# Reading a nanobody interface on a bacterial cupin

The starting design is a 126-residue nanobody that sits against the β-strands of a bacterial cupin domain-containing protein.

Target: MTGAIVEFKPGARTAWHSHPLGQTLIVTEGVGWTQVEGEPIVEFQAGDILLCPADKKHWHGATPTQGMTHVAVQEALDGKNVTWMEKVTDAQYLIGPPNG

Starting nanobody: QVQLVESGGGLVQAGGSLRLSCAVSGRSIITDIMGWFRQAPGKEREFVATIAVLFGDTLYADSVKGRFTISRDTAKNMVFLQMNSLKIEDTALYYCAVARYFIRGRPLTESTVLYWGQGTQVTVSS

Modelled complex:
């Protein structure tokens, strides 16, 4: 099990990616967005916990207006912990979470 | 292969208590978001309770708050639902679940569930 603190400035996000054993994000500051491919964007904030499922293509980051910090916790499988894919475009990102 | 197996359901009189158990195999729950849902006859499956296992933060549906308690035992890789002061409207098939998100103040939704158990029946009689 390994961990890191990751900070995102407003508008910043990861590329699309997956984890072989999944990843847990513990949000410590700010407001962010996450999305599994083919699903709606979900908004989260400090105090929230996210389980990024194993082998699902997803991304996460801050919102356009607020930064976000999280602790990432994951296990490596045979030394592998992430597969990076394409960048999340502005068009994809700025869809934002659905208004309910 | 991840499996969730519920147990502890049964027939109980109103005002009584039951404790449901969920045994998880194929993954550790230590960083998981675990929850309970229920489905009464003719109704949609609804959220009951959730626990973010790592720190023990919980959230309950308003209809069960104060009567039900979710807990975990990480050494046994199990989650529990203690149900007290049971009412006829608590009659349902109860499902254990692993979810993607613990968001403060928001119930889990079915769309965020990764793994479901098969359910255990709770029947409350007058």
């Amino acid at each position: 099990m390994t961990g890191a603190i990751v900070e995102f400035k407003p508008g910043a996000r990861t590329a699309w990616h997956s984890h072989p054993l999944g990843q847990t994000l513990i949000v410590t500051e700010g407001v962010g967005w996450t999305q599994v491919e083919g699903e709606p964007i979900v908004e989260f904030q400090a105090g929230d916990i996210l389980l990024c499922p194993a082998d699902k293509k997803h991304w996460h980051g801050a919102t356009p207006t607020q930064g976000m910090t999280h602790v990432a916790v994951q296990e490596a499988l045979d030394g592998k912990n992430v597969t990076w894919m394409e960048k999340v475009t502005d068009a994809q990102y700025l869809i934002g979470p659905p208004n309910g | 292969q991840v499996q969730l197996v519920e147990s502890g359901g049964g027939l109980v009189q109103a005002g009584g208590s039951l404790r449901l158990s969920c045994a998880v195999s194929g993954r550790s729950i230590i960083t998981d978001i675990m929850g309970w849902f229920r489905q009464a006859p003719g109704k949609e499956r609804e959220f009951v309770a959730t626990i973010a296992v790592l720190f023990g933060d919980t959230l309950y549906a308003d209809s069960v708050k104060g009567r039900f308690t979710i807990s975990r035992d990480t050494a046994k890789n199990m989650v529990f639902l203690q149900m007290n002061s049971l009412k006829i409207e608590d009659t349902a098939l109860y499902y254990c679940a692993v979810a993607r998100y613990f968001i403060r103040g928001r119930p889990l939704t079915e769309s965020t569930v990764l793994y479901w158990g098969q359910g255990t029946q709770v029947t409350v009689s007058s």

Numbering runs sequentially along each chain, not by an antibody scheme. Every structure and binding outcome here comes from computation, and nothing has been measured.

The nanobody's CDR3 loop runs alongside a target strand, with backbone hydrogen bonds from Arg100 to target Leu51 and from Phe102 to target Ile49. Arg100 also forms a salt bridge with target Glu39, while Tyr101, Ile103, Arg104 and Leu114 rest on the surrounding surface. From CDR1, Thr31 meets target Thr24 and Ile33 meets target Ile49. From CDR2, Phe55 lies on target Ile26.

Each round alters the incumbent, the best design so far, and is judged against it. All changes are in the nanobody.

## Round 1

What does Tyr101Gly do in CDR3?

Prediction: Computed binding goes down. Tyr101 covers target Thr34, Val42 and Leu50, and the variant has no reliable pose. Glycine probably leaves this largely nonpolar patch bare and loosens the loop.

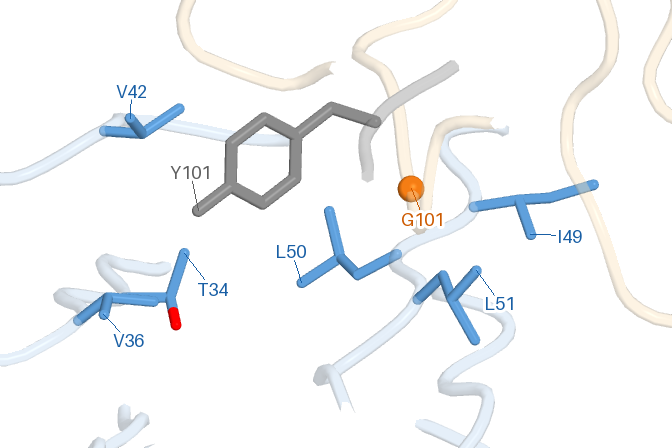
Tyr101Gly overlaid on the earlier pose near target Thr34, Val42 and Leu50, with the old side chain gray, the new residue orange and target residues blue. These views use one predicted model apiece and draw its polar contacts as dashes; only those that persist from model to model count as bonds in the text.

## Round 2

How does Ile103Asn/Leu114Lys fare in CDR3?

Prediction: It underperforms in silico. Ile103 rests on target Asp48 and Leu114 on target Pro53, but the variant cannot be placed with confidence. Losing nonpolar packing at either site could be responsible.

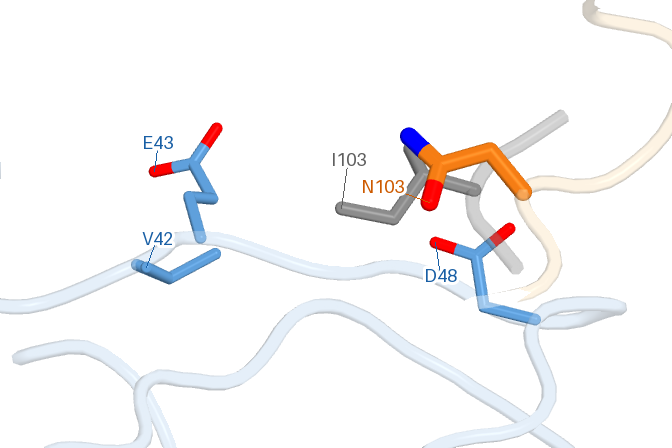
Ile103Asn beside target Val42, Glu43 and Asp48.

## Round 3

What follows from Thr31His in CDR1?

Prediction: Predicted affinity falls, and the pose becomes uncertain. Thr31 both packs against and hydrogen-bonds to target Thr24. A bulkier imidazole may be unable to reproduce that close fit.

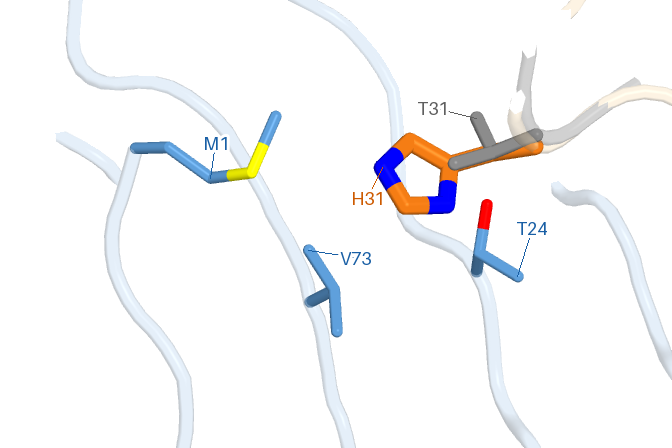
Thr31His beside target Met1, Thr24 and Val73.

## Round 4

What is the effect of Val98Asp/Tyr101His in CDR3?

Prediction: Computed binding drops, with no dependable pose. Val98 only grazes target Leu51, whereas Tyr101 covers target Val42 and Leu50. Both replacements bring polarity to greasy surroundings, so either could contribute.

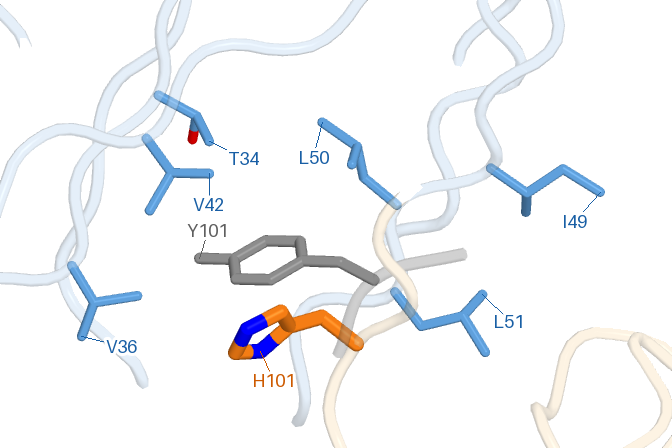
Tyr101His near target Thr34, Val42 and Leu50.

## Round 5

How does Ile30Ser/Ile103Arg, in CDR1 and CDR3, compare?

Prediction: It outperforms the incumbent in silico, and both changes carry forward. Position 30 trades a faint touch on target Met1 for one on Glu75. Arg103 packs on target Asp48 as isoleucine did. Its positive charge plausibly suits that acidic neighbor, though no salt bridge appears and neither change is tested alone.

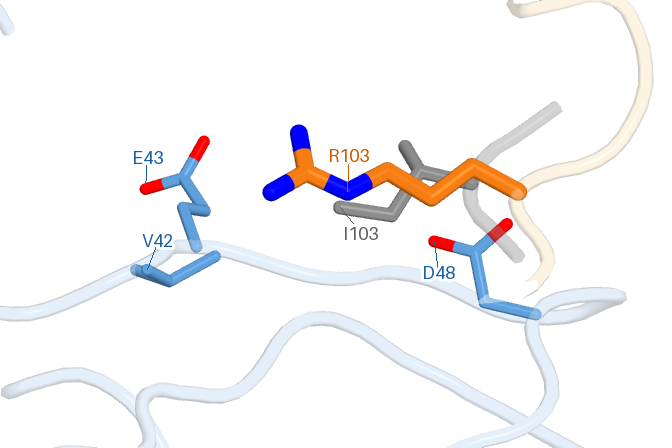
Ile103Arg beside target Val42, Glu43 and Asp48.

## Round 6

Where does Arg27Leu/Phe102Leu, in CDR1 and CDR3, lead?

Prediction: Predicted affinity falls, and no convincing pose emerges. Arg27 just brushes target Leu51, and Phe102 pairs its backbone with target Ile49. Leucine could keep that pairing, so the contacts do not explain the loss.

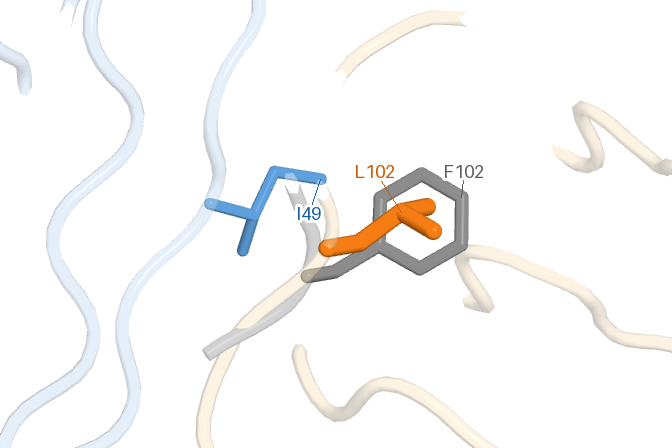
Phe102Leu beside target Ile49.

## Round 7

What happens with Arg104Met in CDR3?

Prediction: Computed binding goes down sharply. Arg104 lies on target Gly47 and hydrogen-bonds through its backbone to target Asp48, while the variant has no settled pose. Methionine keeps the backbone and much of the length, which suggests that the charged tip matters near this acidic site.

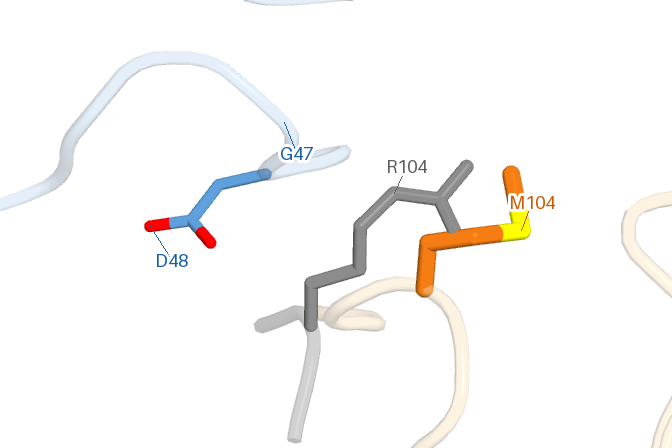
Arg104Met beside target Gly47 and Asp48.

## Round 8

How does Leu54Gly/Arg106Glu, in CDR2 and CDR3, perform?

Prediction: It underperforms badly in silico and cannot be placed reliably. Leu54 only skims target Met1 and Ile26, and Arg106 has no lasting contact. Such light contacts explain little, although a floppier CDR2 or the charge reversal might.

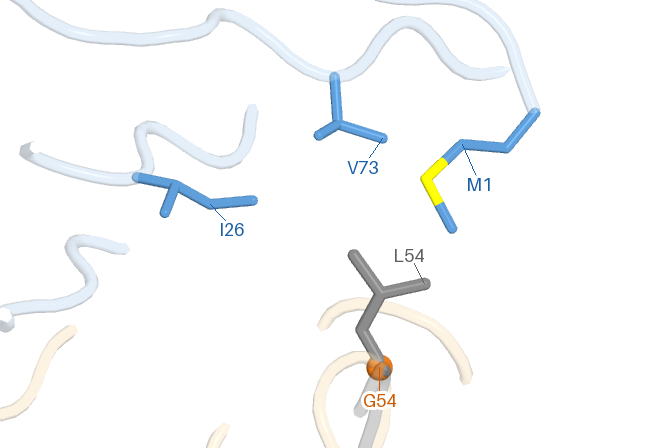
Leu54Gly overlaid on the earlier pose near target Met1, Ile26 and Val73.

## Round 9

What does Arg103Pro do in CDR3?

Prediction: Predicted affinity falls steeply, leaving the pose unresolved. Arg103 packs on target Asp48. Proline removes its reach and charge, and may also distort the backbone next to the strand pairing.

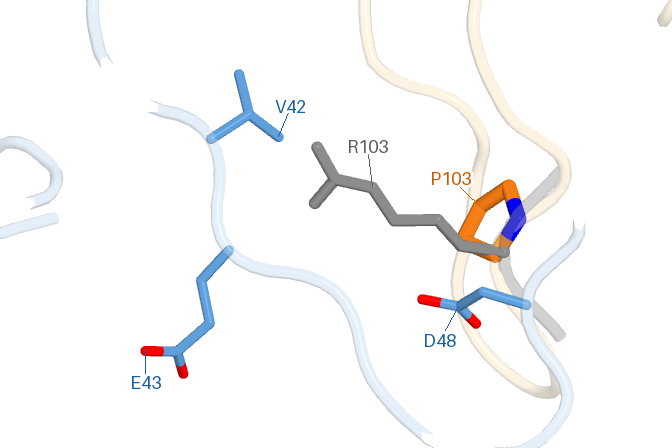
Arg103Pro beside target Val42, Glu43 and Asp48.

## Round 10

What comes of Phe102Tyr/Arg103Gly in CDR3?

Prediction: Computed binding goes far down, with no trustworthy pose. Tyrosine could preserve the backbone bond to target Ile49, but glycine has no side chain to lay on target Asp48. That makes Arg103Gly the likelier cause, though this round cannot separate them.

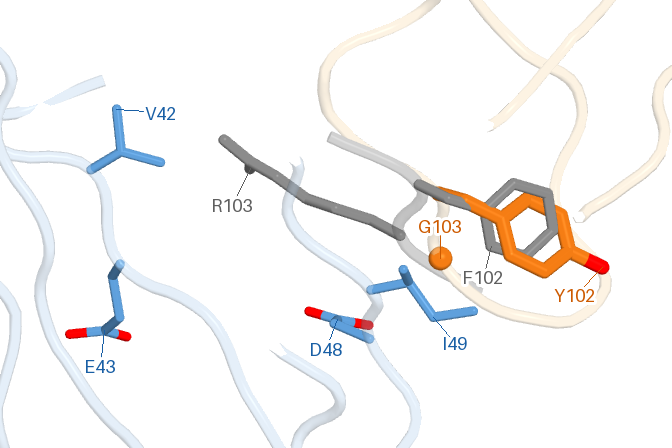
Phe102Tyr/Arg103Gly near target Val42, Glu43, Asp48 and Ile49.

## Round 11

How does Leu54Asp/Asp57Glu fare in CDR2?

Prediction: The pair underperforms by a wide margin in silico, and its placement is uncertain. Asp57 has no steady contact, while Leu54 lightly touches target Met1 and Ile26. A carboxylate may be poorly suited to those nonpolar neighbors.

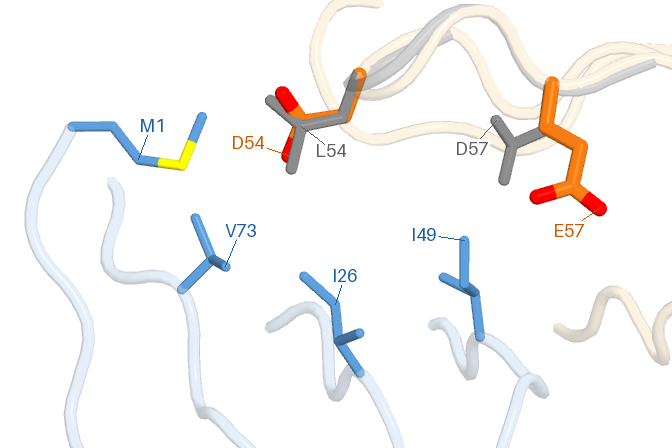
Leu54Asp/Asp57Glu overlaid on the earlier pose near target Met1, Ile26, Ile49 and Val73.

## Round 12

What is the effect of Asp57Ile/Phe102Tyr, in CDR2 and CDR3?

Prediction: Predicted affinity rises greatly, and this becomes the incumbent. Ile57 brushes target Ile49, where aspartate made no stable contact. Tyr102 keeps the backbone bond to Ile49 and now packs against it too. Meanwhile, Arg103 exchanges simple packing for a salt bridge with target Asp48 and a hydrogen bond to the backbone of target Glu43.

Better nonpolar cover around Ile49 may help seat the loop, but neither change can take sole credit. Tyrosine's presence here further implicates the glycine in round 10.

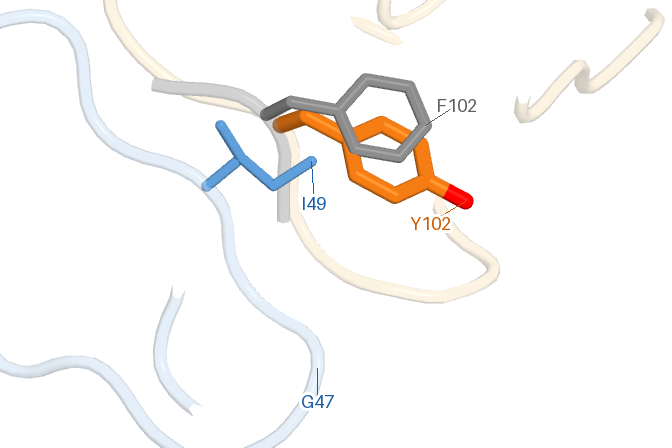
Phe102Tyr beside target Gly47 and Ile49.

## Round 13

What does Thr31His do in this incumbent's CDR1?

Prediction: Computed binding goes down again. Thr31 now packs on target Met1 and Thr24, bonding to Thr24 through both side chain and backbone. His31 touches target Met1 and Val73 but loses Thr24, supporting the idea that a small hydroxyl-bearing residue fits best.

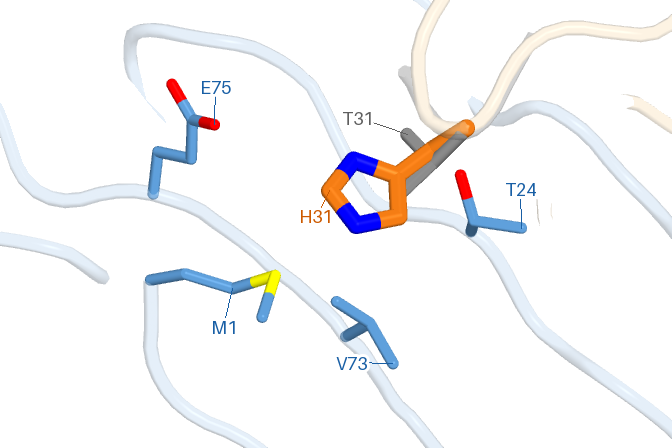
Thr31His near target Met1, Thr24, Val73 and Glu75.

## Round 14

How does Thr31Pro/Tyr101His, in CDR1 and CDR3, compare?

Prediction: It underperforms severely in silico. Pro31 retains a backbone hydrogen bond to target Thr24 but loses the side-chain bond and the packing on Thr24 and Met1. His101 still meets target Val42 and Leu50. The visible damage is at position 31, though a smaller, more polar ring at 101 may also cost something.

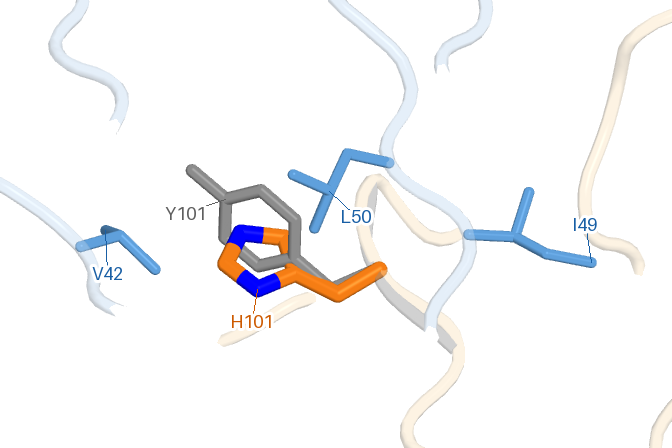
Tyr101His beside target Val42, Ile49 and Leu50.

## Round 15

What follows from Ser30Leu in CDR1?

Prediction: Predicted affinity holds roughly steady, so Ser30 stays. Serine grazes target Met1 and Glu75, whereas leucine packs on Met1, and neighboring Thr31 gains contact with target Val73. Extra packing at this edge apparently adds little.

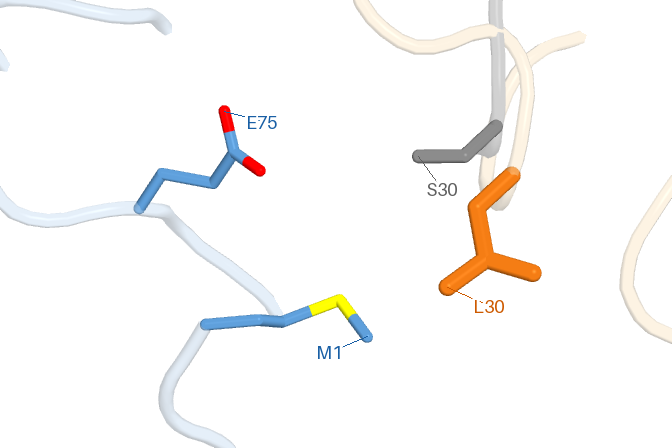
Ser30Leu beside target Met1 and Glu75.

## Round 16

Where does Ile33Trp/Arg100Ile, in CDR1 and CDR3, lead?

Prediction: Computed binding drops steeply, and no firm pose is found. Ile33 packs on target Ile49, where tryptophan may be too large. Arg100 pairs with the backbone of target Leu51 and makes a salt bridge to target Glu39, which isoleucine cannot form. Either change could account for the result.

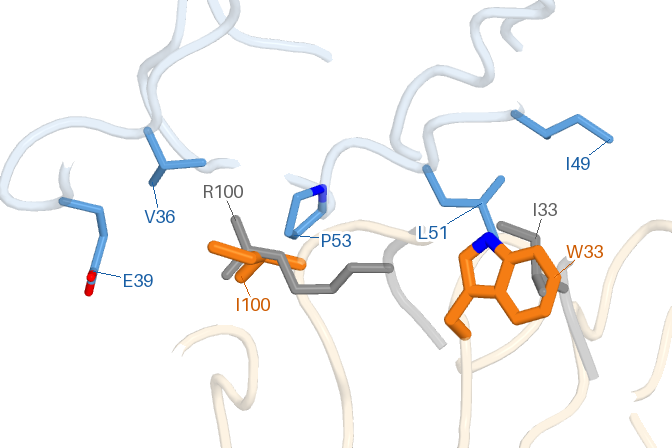
Ile33Trp/Arg100Ile near target Glu39, Ile49, Leu51 and Pro53.

## Round 17

What happens with Phe55Leu in CDR2?

Prediction: The variant outperforms in silico and becomes the incumbent. Phe55 packs on target Ile26, while Leu55 only grazes it, so the contacts do not explain the gain. Perhaps the smaller side chain lets the rest of the interface settle.

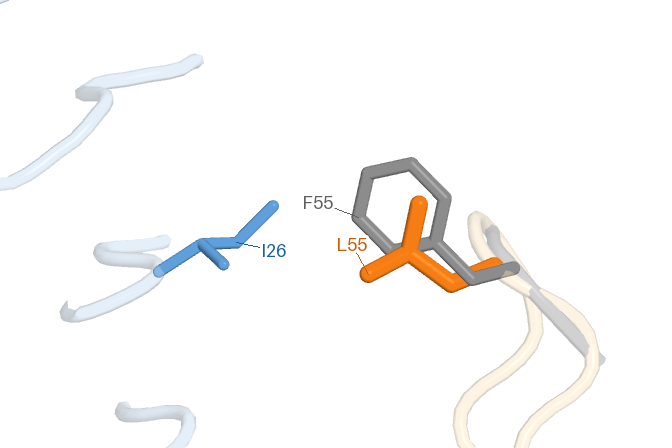
Phe55Leu beside target Ile26.

## Round 18

How does Ser30Ile/Ala52Val, in CDR1 and CDR2, perform?

Prediction: Computed binding is about unchanged, and the incumbent stays. Val52 packs on target Ile49, which alanine only brushed, and Ile30 keeps a faint touch on target Glu75. However, Thr31 loses its packing on target Met1 and its side-chain bond to target Thr24. The gain and losses may cancel.

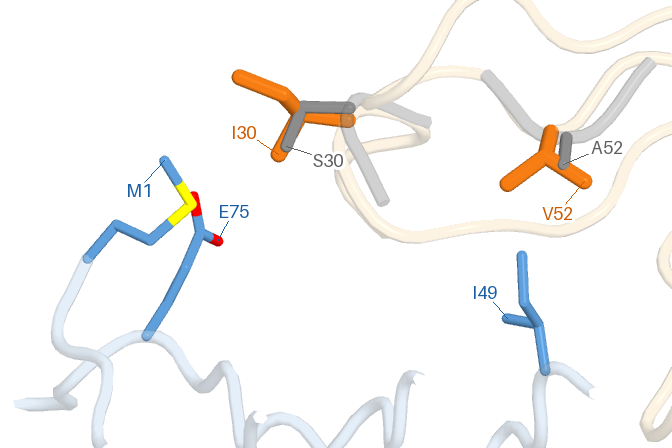
Ser30Ile/Ala52Val near target Met1, Ile49 and Glu75.

## Round 19

What does Tyr102Trp do in CDR3?

Prediction: Predicted affinity falls sharply, with no credible pose. Tyr102 packs on target Ile49 and pairs with its backbone. The larger indole may crowd this spot and disturb that pairing.

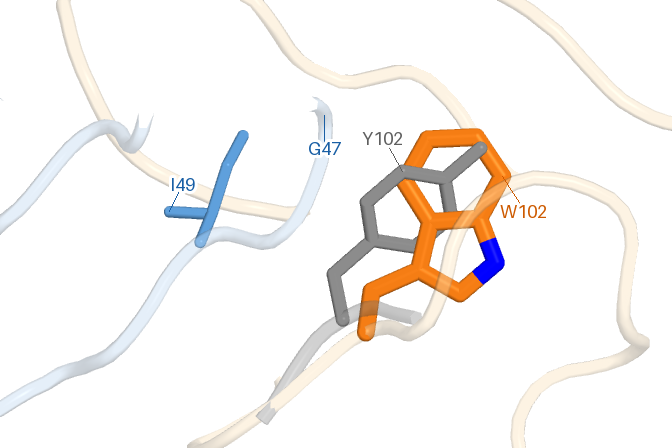
Tyr102Trp beside target Gly47 and Ile49.

## The overall best design

The round 17 design, carrying Ile30Ser/Phe55Leu/Asp57Ile/Phe102Tyr/Ile103Arg, far outperforms the start in silico, and its interface is modelled with confidence.

Final nanobody: QVQLVESGGGLVQAGGSLRLSCAVSGRSISTDIMGWFRQAPGKEREFVATIAVLLGITLYADSVKGRFTISRDTAKNMVFLQMNSLKIEDTALYYCAVARYYRRGRPLTESTVLYWGQGTQVTVSS

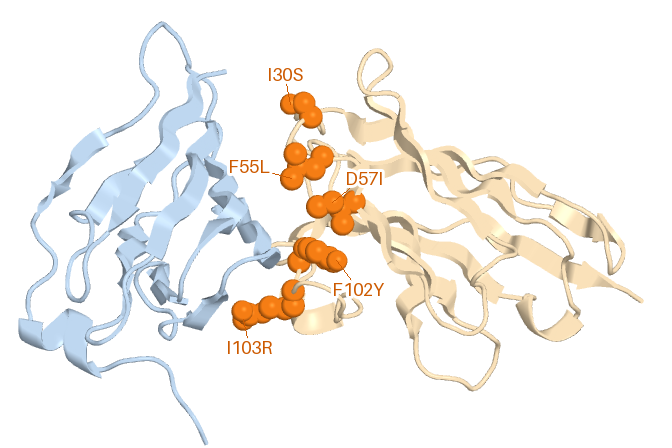
The final complex, with the target pale blue, the nanobody pale orange and side chains that differ from the start as orange spheres.

## What this target wants from a binder

The predictions favor a CDR3 whose backbone pairs with target Ile49 and Leu51, with aromatic residues in the middle and arginines on either side. Tyr101 covers target Val42 and Leu50, and Tyr102 packs on target Ile49. Arg100 reaches target Glu39, Arg103 engages target Asp48 and Glu43, and Arg104 lies by target Gly47 and Asp48.

Around that core, they favor small, hydroxyl-bearing Thr31 against target Thr24, Ile33 on target Ile49 and Leu114 on target Pro53. In CDR2, leucine is preferred to phenylalanine at 55, and the best design has aliphatic residues at 54 and 57. Position 30 appears tolerant. Support for positions 33, 54, 57, 100 and 114 comes only from paired changes and is less certain.

The predictions argue against glycine at 101, tryptophan at 102, proline at 103, methionine at 104 and histidine at 31. More tentatively, they disfavor new acidic residues beside the target's nonpolar patches. Added packing alone does not reliably raise predicted affinity.